# Thioredoxin and a Nanobody: A Study in Side-Chain Recognition

The target is thioredoxin from Chlamydia pneumoniae: MVKIISSENFDSFIASGLVLVDFFAEWCGPCRMLTPILENLAAELPHVTIGKINIDENSKPAETYEVSSIPTLILFKDGNEVARVVGLKDKEFLTNLINKHA

The starting nanobody, its residues numbered sequentially from one: DVQLVESGGGSVQAGGSLRLSCAASGRTSDIYIMAWFRQAPGKEREFVVAIMLSSGITSYADSVKGRFTISVDNAKDTVYLQMNSLKPEDTAVYYCAALLYSSWSSGDYDYWGLGTQVTVSS

The structures here, and every change in binding, were computed rather than measured.

## 1. Lysine in place of Thr58, alanine in place of Gly107

The nanobody bearing lysine in place of Thr58 (CDR2) and alanine in place of Gly107 (CDR3) was predicted to engage the target less tightly than the parent sequence did, so neither substitution was kept. Residue 58 bonds through its backbone to the target's Ser68, Ser69 and Ile70, and lysine preserved all of this. Residue 107 remained at the fringe of the contact. The one clear loss was elsewhere: the binder's Leu99 came away from the target's Trp27. The contacts explain the result only in part.

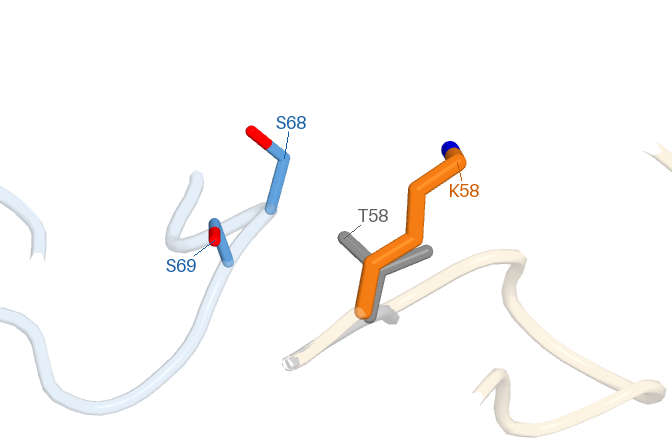
Lysine in place of Thr58 (old side chain gray, new one orange) beside the target's Ser68 and Ser69 (blue). The close-ups each come from a single predicted structure, whose polar contacts are dashed; the text counts only contacts that most of the models share.

## 2. Lysine in place of Ile57, aspartate in place of Gly107

The substitutions of lysine for Ile57 (CDR2) and aspartate for Gly107 (CDR3) seemed, by prediction, to hurt badly, and the parent sequence stood. Ile57 had rested against the target's Ile55, Ser68 and Ile70. The variant's pose was too uncertain for its new contacts to be read. A charged lysine probably suits this largely greasy patch poorly, though the aspartate may share the blame.

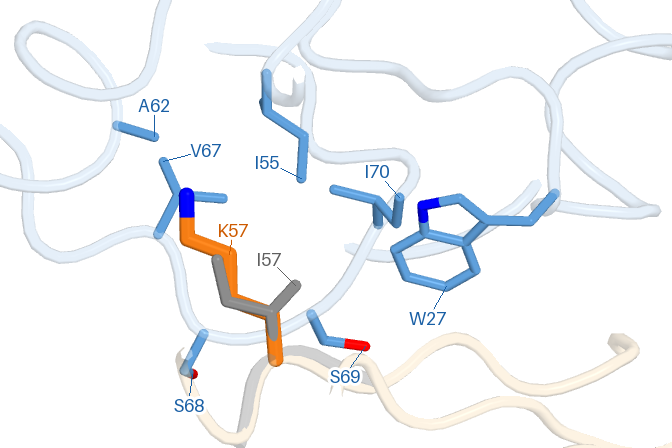
Lysine in place of Ile57, laid onto the earlier design's pose, near the target's Ile55, Val67 and Ile70.

## 3. Tyrosine in place of Trp104, glutamate in place of Tyr109

Against thioredoxin, tyrosine in place of Trp104 and glutamate in place of Tyr109, both in CDR3, made for a much worse binder by prediction; both were dropped. Trp104 had lain against the target's Asp56 and Glu57, while the side chain of Tyr109 hydrogen-bonded to the backbone of Trp27. No reliable pose emerged for the variant. Glutamate, charged and without an aromatic ring, may be a poor stand-in for Tyr109, but the pair was not separated.

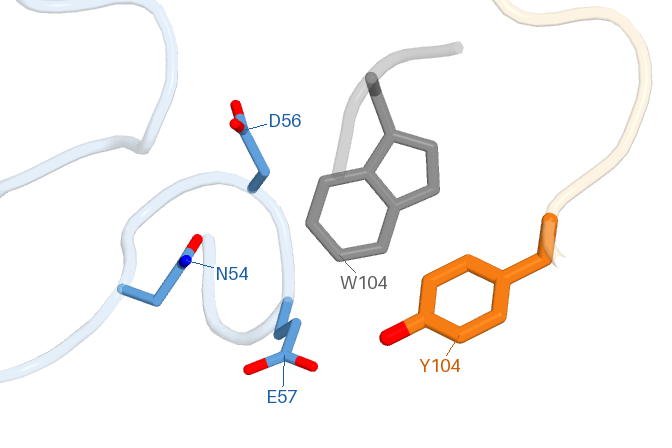
Tyrosine in place of Trp104, laid onto the earlier design's pose, near the target's Asn54, Asp56 and Glu57.

## 4. Alanine in place of Tyr32, valine in place of Ile57

Alanine in place of Tyr32 (CDR1) together with valine in place of Ile57 (CDR2) was predicted to hurt binding severely, and the parent sequence was retained. Tyr32 had both hydrogen-bonded to the target's Asp56 and lain against it; alanine held no lasting contact. Valine kept the contacts of Ile57 and added Trp27. Small gains also appeared at the binder's Ser59 and Asp62. The likelier cause is therefore the loss of tyrosine's hydroxyl and ring, though valine cannot be cleared.

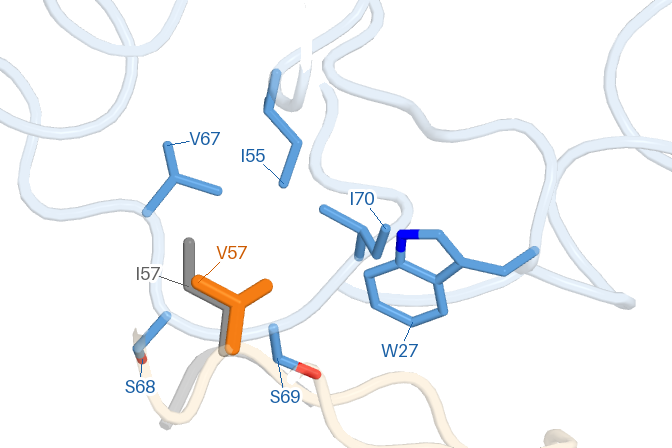
Valine in place of Ile57 near the target's Trp27, Ile55 and Ile70.

## 5. Valine in place of Ile33, leucine in place of Thr58

The nanobody bearing valine in place of Ile33 (CDR1) and leucine in place of Thr58 (CDR2) was predicted to engage the target more tightly than the parent sequence did, and both substitutions were carried forward. Valine still met the target's Trp27. Leucine kept the backbone bonds of residue 58 and laid its side chain against Ser69. The backbone of the binder's Ser106 also gained a hydrogen bond to Arg32. Leucine's added nonpolar surface may have contributed, but the two changes came together.

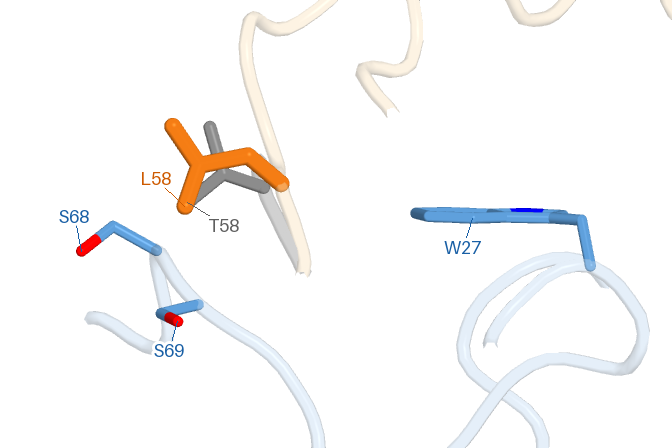
Leucine in place of Thr58 near the target's Trp27, Ser68 and Ser69.

## 6. Valine in place of Ser59, glycine in place of Ser106

The change to valine at Ser59 (CDR2) and glycine at Ser106 (CDR3) seemed, by prediction, to hurt greatly, and was discarded. The side chain of Ser59 had hydrogen-bonded to the backbone of the target's Ile70. Valine touched more of the target, adding Trp27 and Pro30, but has no hydroxyl with which to make that bond. Glycine also lost the backbone bond to Arg32. Either loss might account for the result.

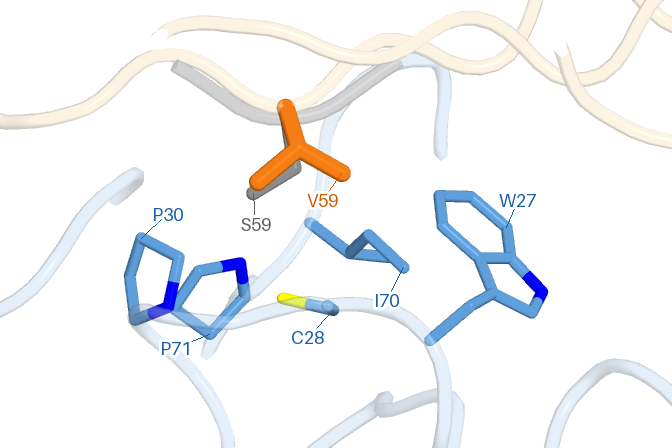
Valine in place of Ser59 near the target's Trp27, Cys28, Pro30 and Ile70.

## 7. Threonine in place of Ser59

Against thioredoxin, threonine in place of Ser59 made for a worse binder by prediction, and serine was restored. Threonine kept the side-chain hydrogen bond to the backbone of Ile70 and even gained contact with the target's Trp27. Yet the bond between the binder's Ser106 and Arg32 disappeared. Threonine's extra methyl group may have been slightly too bulky here, although the local contacts do not show it directly.

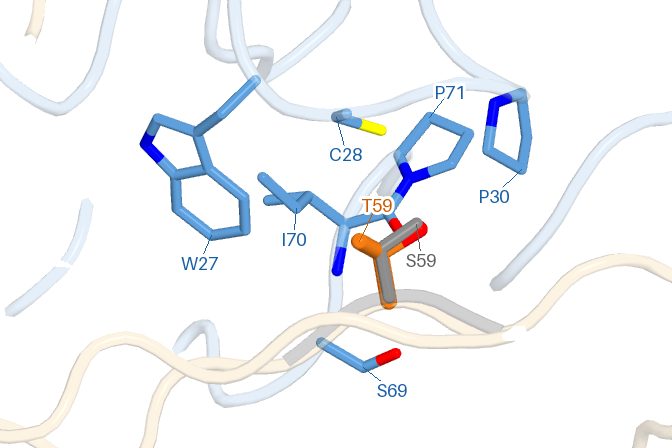
Threonine in place of Ser59 near the target's Trp27, Cys28 and Ile70.

## 8. Alanine in place of Leu58

Alanine in place of Leu58 was predicted to weaken binding, and leucine stayed. The backbone bonds to Ser69 and Ile70 survived, but the one to Ser68 was lost, along with the side chain's contact with Ser69. The bond from Ser106 to the target's Arg32 went too. With no other substitution present, the result suggests that alanine is too small to do leucine's work.

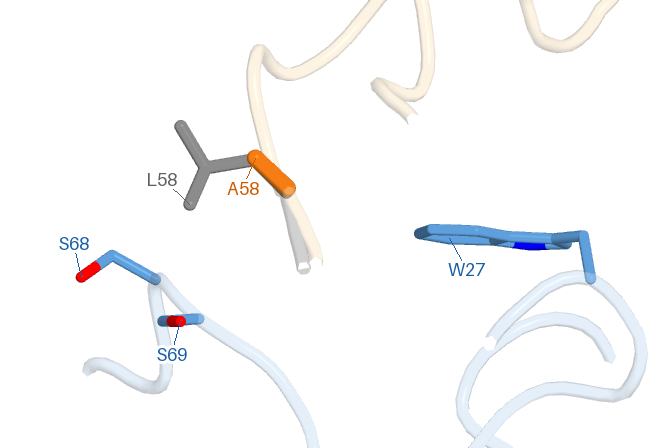
Alanine in place of Leu58 near the target's Trp27, Ser68 and Ser69.

## 9. Phenylalanine in place of Ile57, serine in place of Leu58

The nanobody with phenylalanine in place of Ile57 and serine in place of Leu58, neighbors in CDR2, was predicted to engage the target far less tightly than the parent sequence did; neither was adopted. Phenylalanine reached the target's Ala62 and Val67 but gave up Ile70. Serine preserved the backbone bonds while losing its side-chain contact with Ser69. The binder's Asp62 gained a hydrogen bond to the backbone of Leu88. Phenylalanine may simply be too large for the site, but serine could also have contributed.

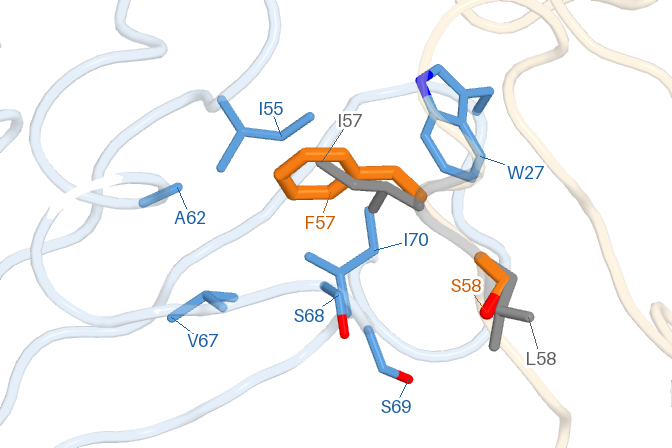
Phenylalanine in place of Ile57 and serine in place of Leu58 near the target's Ile55, Ala62, Val67 and Ser69.

## 10. Leucine in place of Val33

The change from Val33 to leucine seemed, by prediction, to do serious harm, and valine was kept. Both side chains rested against the target's Trp27; the recorded loss was again the bond from Ser106 to Arg32. Valine, like the original isoleucine, branches right beside the backbone, whereas leucine branches one carbon farther out. Shape, rather than greasiness, may therefore be what matters.

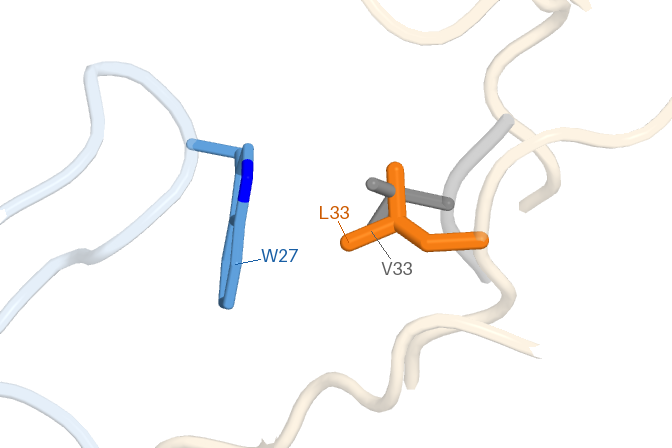
Leucine in place of Val33 beside the target's Trp27.

## 11. Isoleucine in place of Ser59

Against thioredoxin, isoleucine in place of Ser59 made for a far worse binder by prediction, so serine remained. The modelled pose could not be trusted, leaving the new contacts unknown. Isoleucine is bulkier than serine and lacks its hydroxyl, so it could not have made the side-chain hydrogen bond to the backbone of Ile70. That is a plausible reason for the damage.

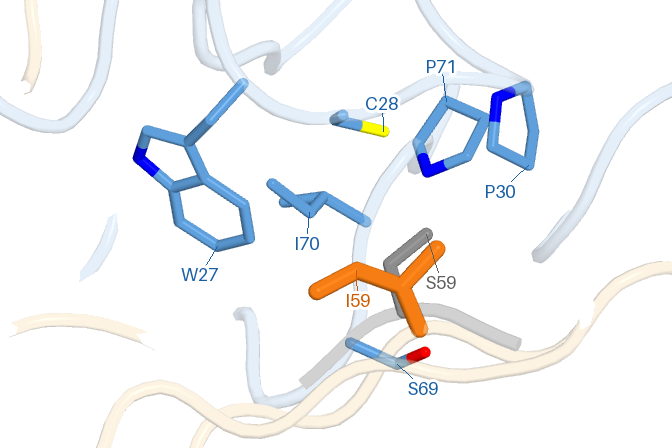
Isoleucine in place of Ser59 near the target's Trp27, Cys28, Pro30 and Ile70.

## 12. Valine in place of Ala50, arginine in place of Ser106

Valine in place of Ala50 (CDR2) with arginine in place of Ser106 (CDR3) was predicted to hurt binding severely, and the parent sequence was unchanged. Valine still touched the target's Trp27. Arginine lost the backbone bond to Arg32 and found no stable contact, perhaps because the two positive charges repel. The binder's Phe47 also left Gly29, and Ser59 left Cys28. The two substitutions were not tested apart.

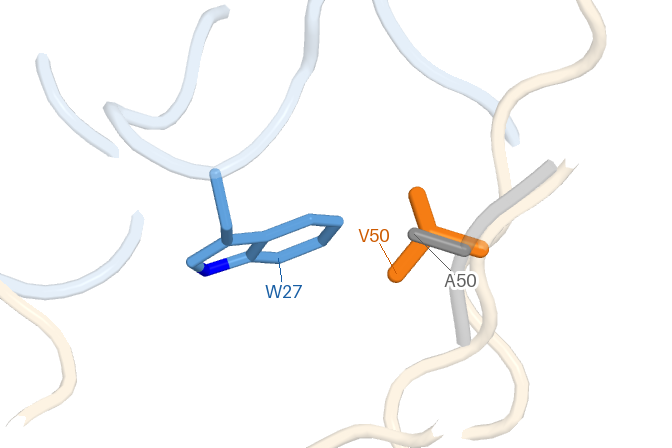
Valine in place of Ala50 beside the target's Trp27.

## 13. Arginine in place of Val33, glycine in place of Ser105

The nanobody bearing arginine in place of Val33 (CDR1) and glycine in place of Ser105 (CDR3) was predicted to engage the target much less tightly than the parent sequence did. Both were rejected. Val33 had met Trp27, while Ser105 had only brushed Glu26. The variant's pose was unreliable. A long, charged side chain is probably a poor replacement for compact, nonpolar valine, though the glycine's effect remains unknown.

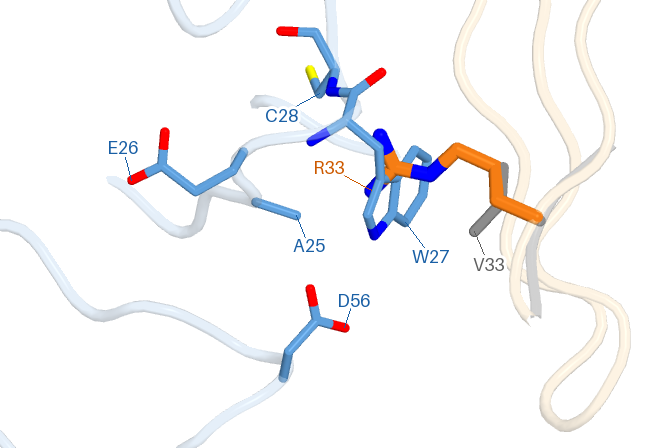
Arginine in place of Val33, laid onto the earlier design's pose, near the target's Glu26, Trp27 and Asp56.

## 14. Leucine in place of Tyr32, valine in place of Leu58

The change to leucine at Tyr32 and valine at Leu58 seemed, by prediction, to hurt badly, and neither was kept. Valine reproduced every contact of Leu58. Leucine at position 32, having no hydroxyl, lost the hydrogen bond to the target's Asp56 and kept only a marginal touch. The contacts thus point toward position 32, without proving it.

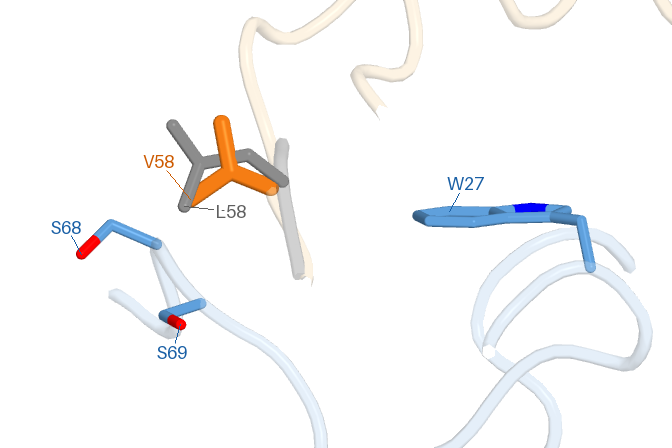
Valine in place of Leu58 near the target's Trp27, Ser68 and Ser69.

## 15. Arginine in place of Trp104

Against thioredoxin, arginine in place of Trp104 made for a better binder by prediction, and it was carried forward. Tryptophan had covered the target's Asp56 and Glu57; arginine made only light contact with Glu26 and Asp56. The gain is thus not one of contact area. A positive charge near several acidic residues may be favorable even without a defined salt bridge.

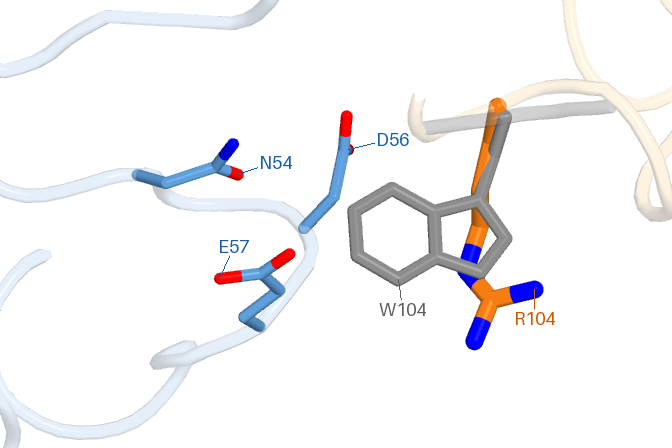
Arginine in place of Trp104 near the target's Asn54, Asp56 and Glu57.

## 16. Arginine in place of Met52, tyrosine in place of Gly107

Arginine in place of Met52 (CDR2) and tyrosine in place of Gly107 (CDR3) were together predicted to help binding, and both joined the parent sequence. Arginine kept methionine's contact with the target's Trp27 and added a salt bridge to Asp56. Tyrosine settled against Trp27, Gly29 and Arg32, where glycine had offered little. The bond from Ser106 to Arg32 was lost. Opposite charges at Asp56 offer a likely reason, but the shares of the two changes are unknown.

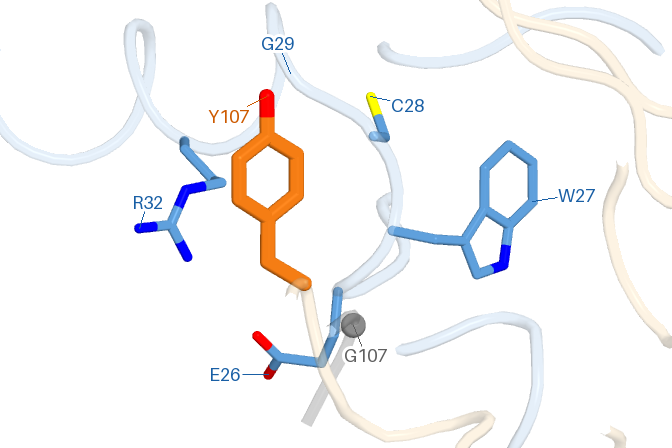
Tyrosine in place of Gly107 near the target's Trp27, Gly29 and Arg32.

## 17. Leucine in place of Tyr109

The nanobody bearing leucine in place of Tyr109 was predicted to engage the target far less tightly than the parent sequence did, and tyrosine was retained. Leucine cannot form the side-chain hydrogen bond to the backbone of Trp27, and it found no steady contact of its own. Nearby, Leu99 and Tyr107 both left Trp27, and Tyr107 shifted from Gly29 toward Glu26. Losing the hydroxyl probably mattered.

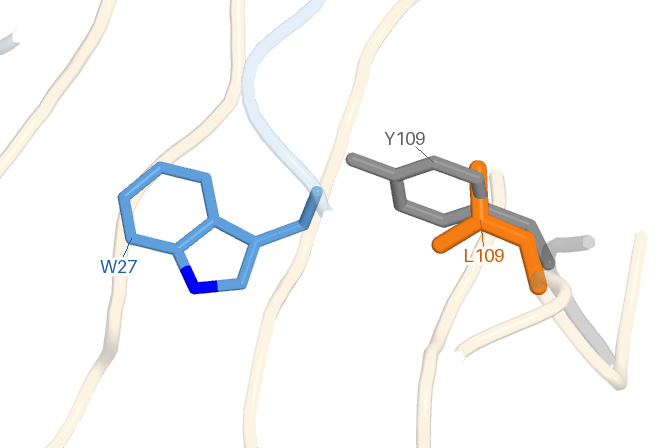
Leucine in place of Tyr109 beside the target's Trp27.

## 18. Threonine in place of Leu58, alanine in place of Tyr107

The change to threonine at Leu58 and alanine at Tyr107 seemed, by prediction, to do almost nothing, and the parent sequence was left as it was. Threonine kept all the backbone bonds of residue 58. Alanine touched only Arg32, giving up Trp27 and Gly29. Why that loss cost so little is not clear from the contacts.

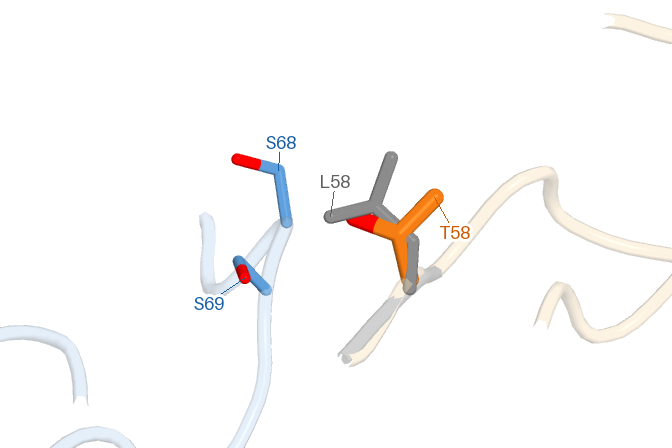
Threonine in place of Leu58 near the target's Ser68 and Ser69.

## The final design

The best design was the parent sequence as it stood after arginine replaced Met52 and tyrosine replaced Gly107. It also carried Val33, Leu58 and Arg104, and was predicted to bind far better than the starting nanobody: DVQLVESGGGSVQAGGSLRLSCAASGRTSDIYVMAWFRQAPGKEREFVVAIRLSSGILSYADSVKGRFTISVDNAKDTVYLQMNSLKPEDTAVYYCAALLYSSRSSYDYDYWGLGTQVTVSS

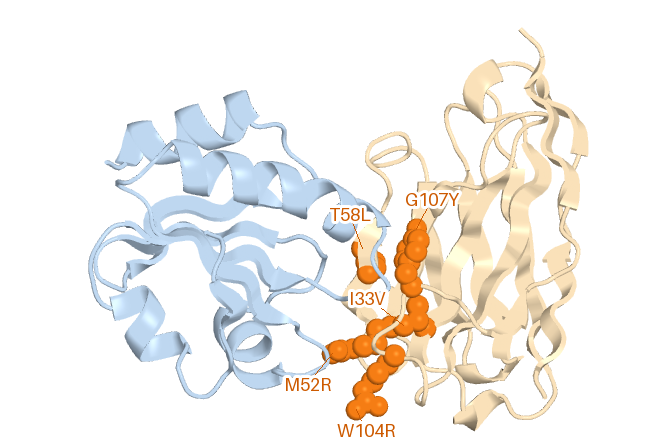
The whole final complex, with the target pale blue, the binder pale orange and the side chains that differ from the start shown as orange spheres.

## What this target wants from a binder

The predictions favor a binder built around the target's Trp27, with polar and positively charged groups beside it. Whether any of these designs binds in reality is unknown.

At position 33, they favor a small, nonpolar side chain branched beside the backbone; leucine alone was costly, and arginine failed in a pair. At 59 they favor serine, whose hydroxyl reaches the backbone of Ile70: threonine was worse, and isoleucine far worse. Tyr109 should stay, since leucine alone was very harmful.

Tyr32 and Ile57 also look worth keeping, the first for Asp56 and the second for the greasy patch around Ile55 and Ile70. Their replacements were always tested in pairs, so the evidence is less direct.

Position 58 works mainly through its backbone. Leucine was favored over alanine, yet threonine, paired with another change, came out about even.

Near the acidic Asp56, positive charge looks useful: arginine at 104 helped alone, and arginine at 52 helped alongside Tyr107. The worth of Tyr107 itself is doubtful, because alanine there, paired with Thr58, cost almost nothing. Arginine at 106, near the target's Arg32, is best avoided, though it too was tested only in a pair.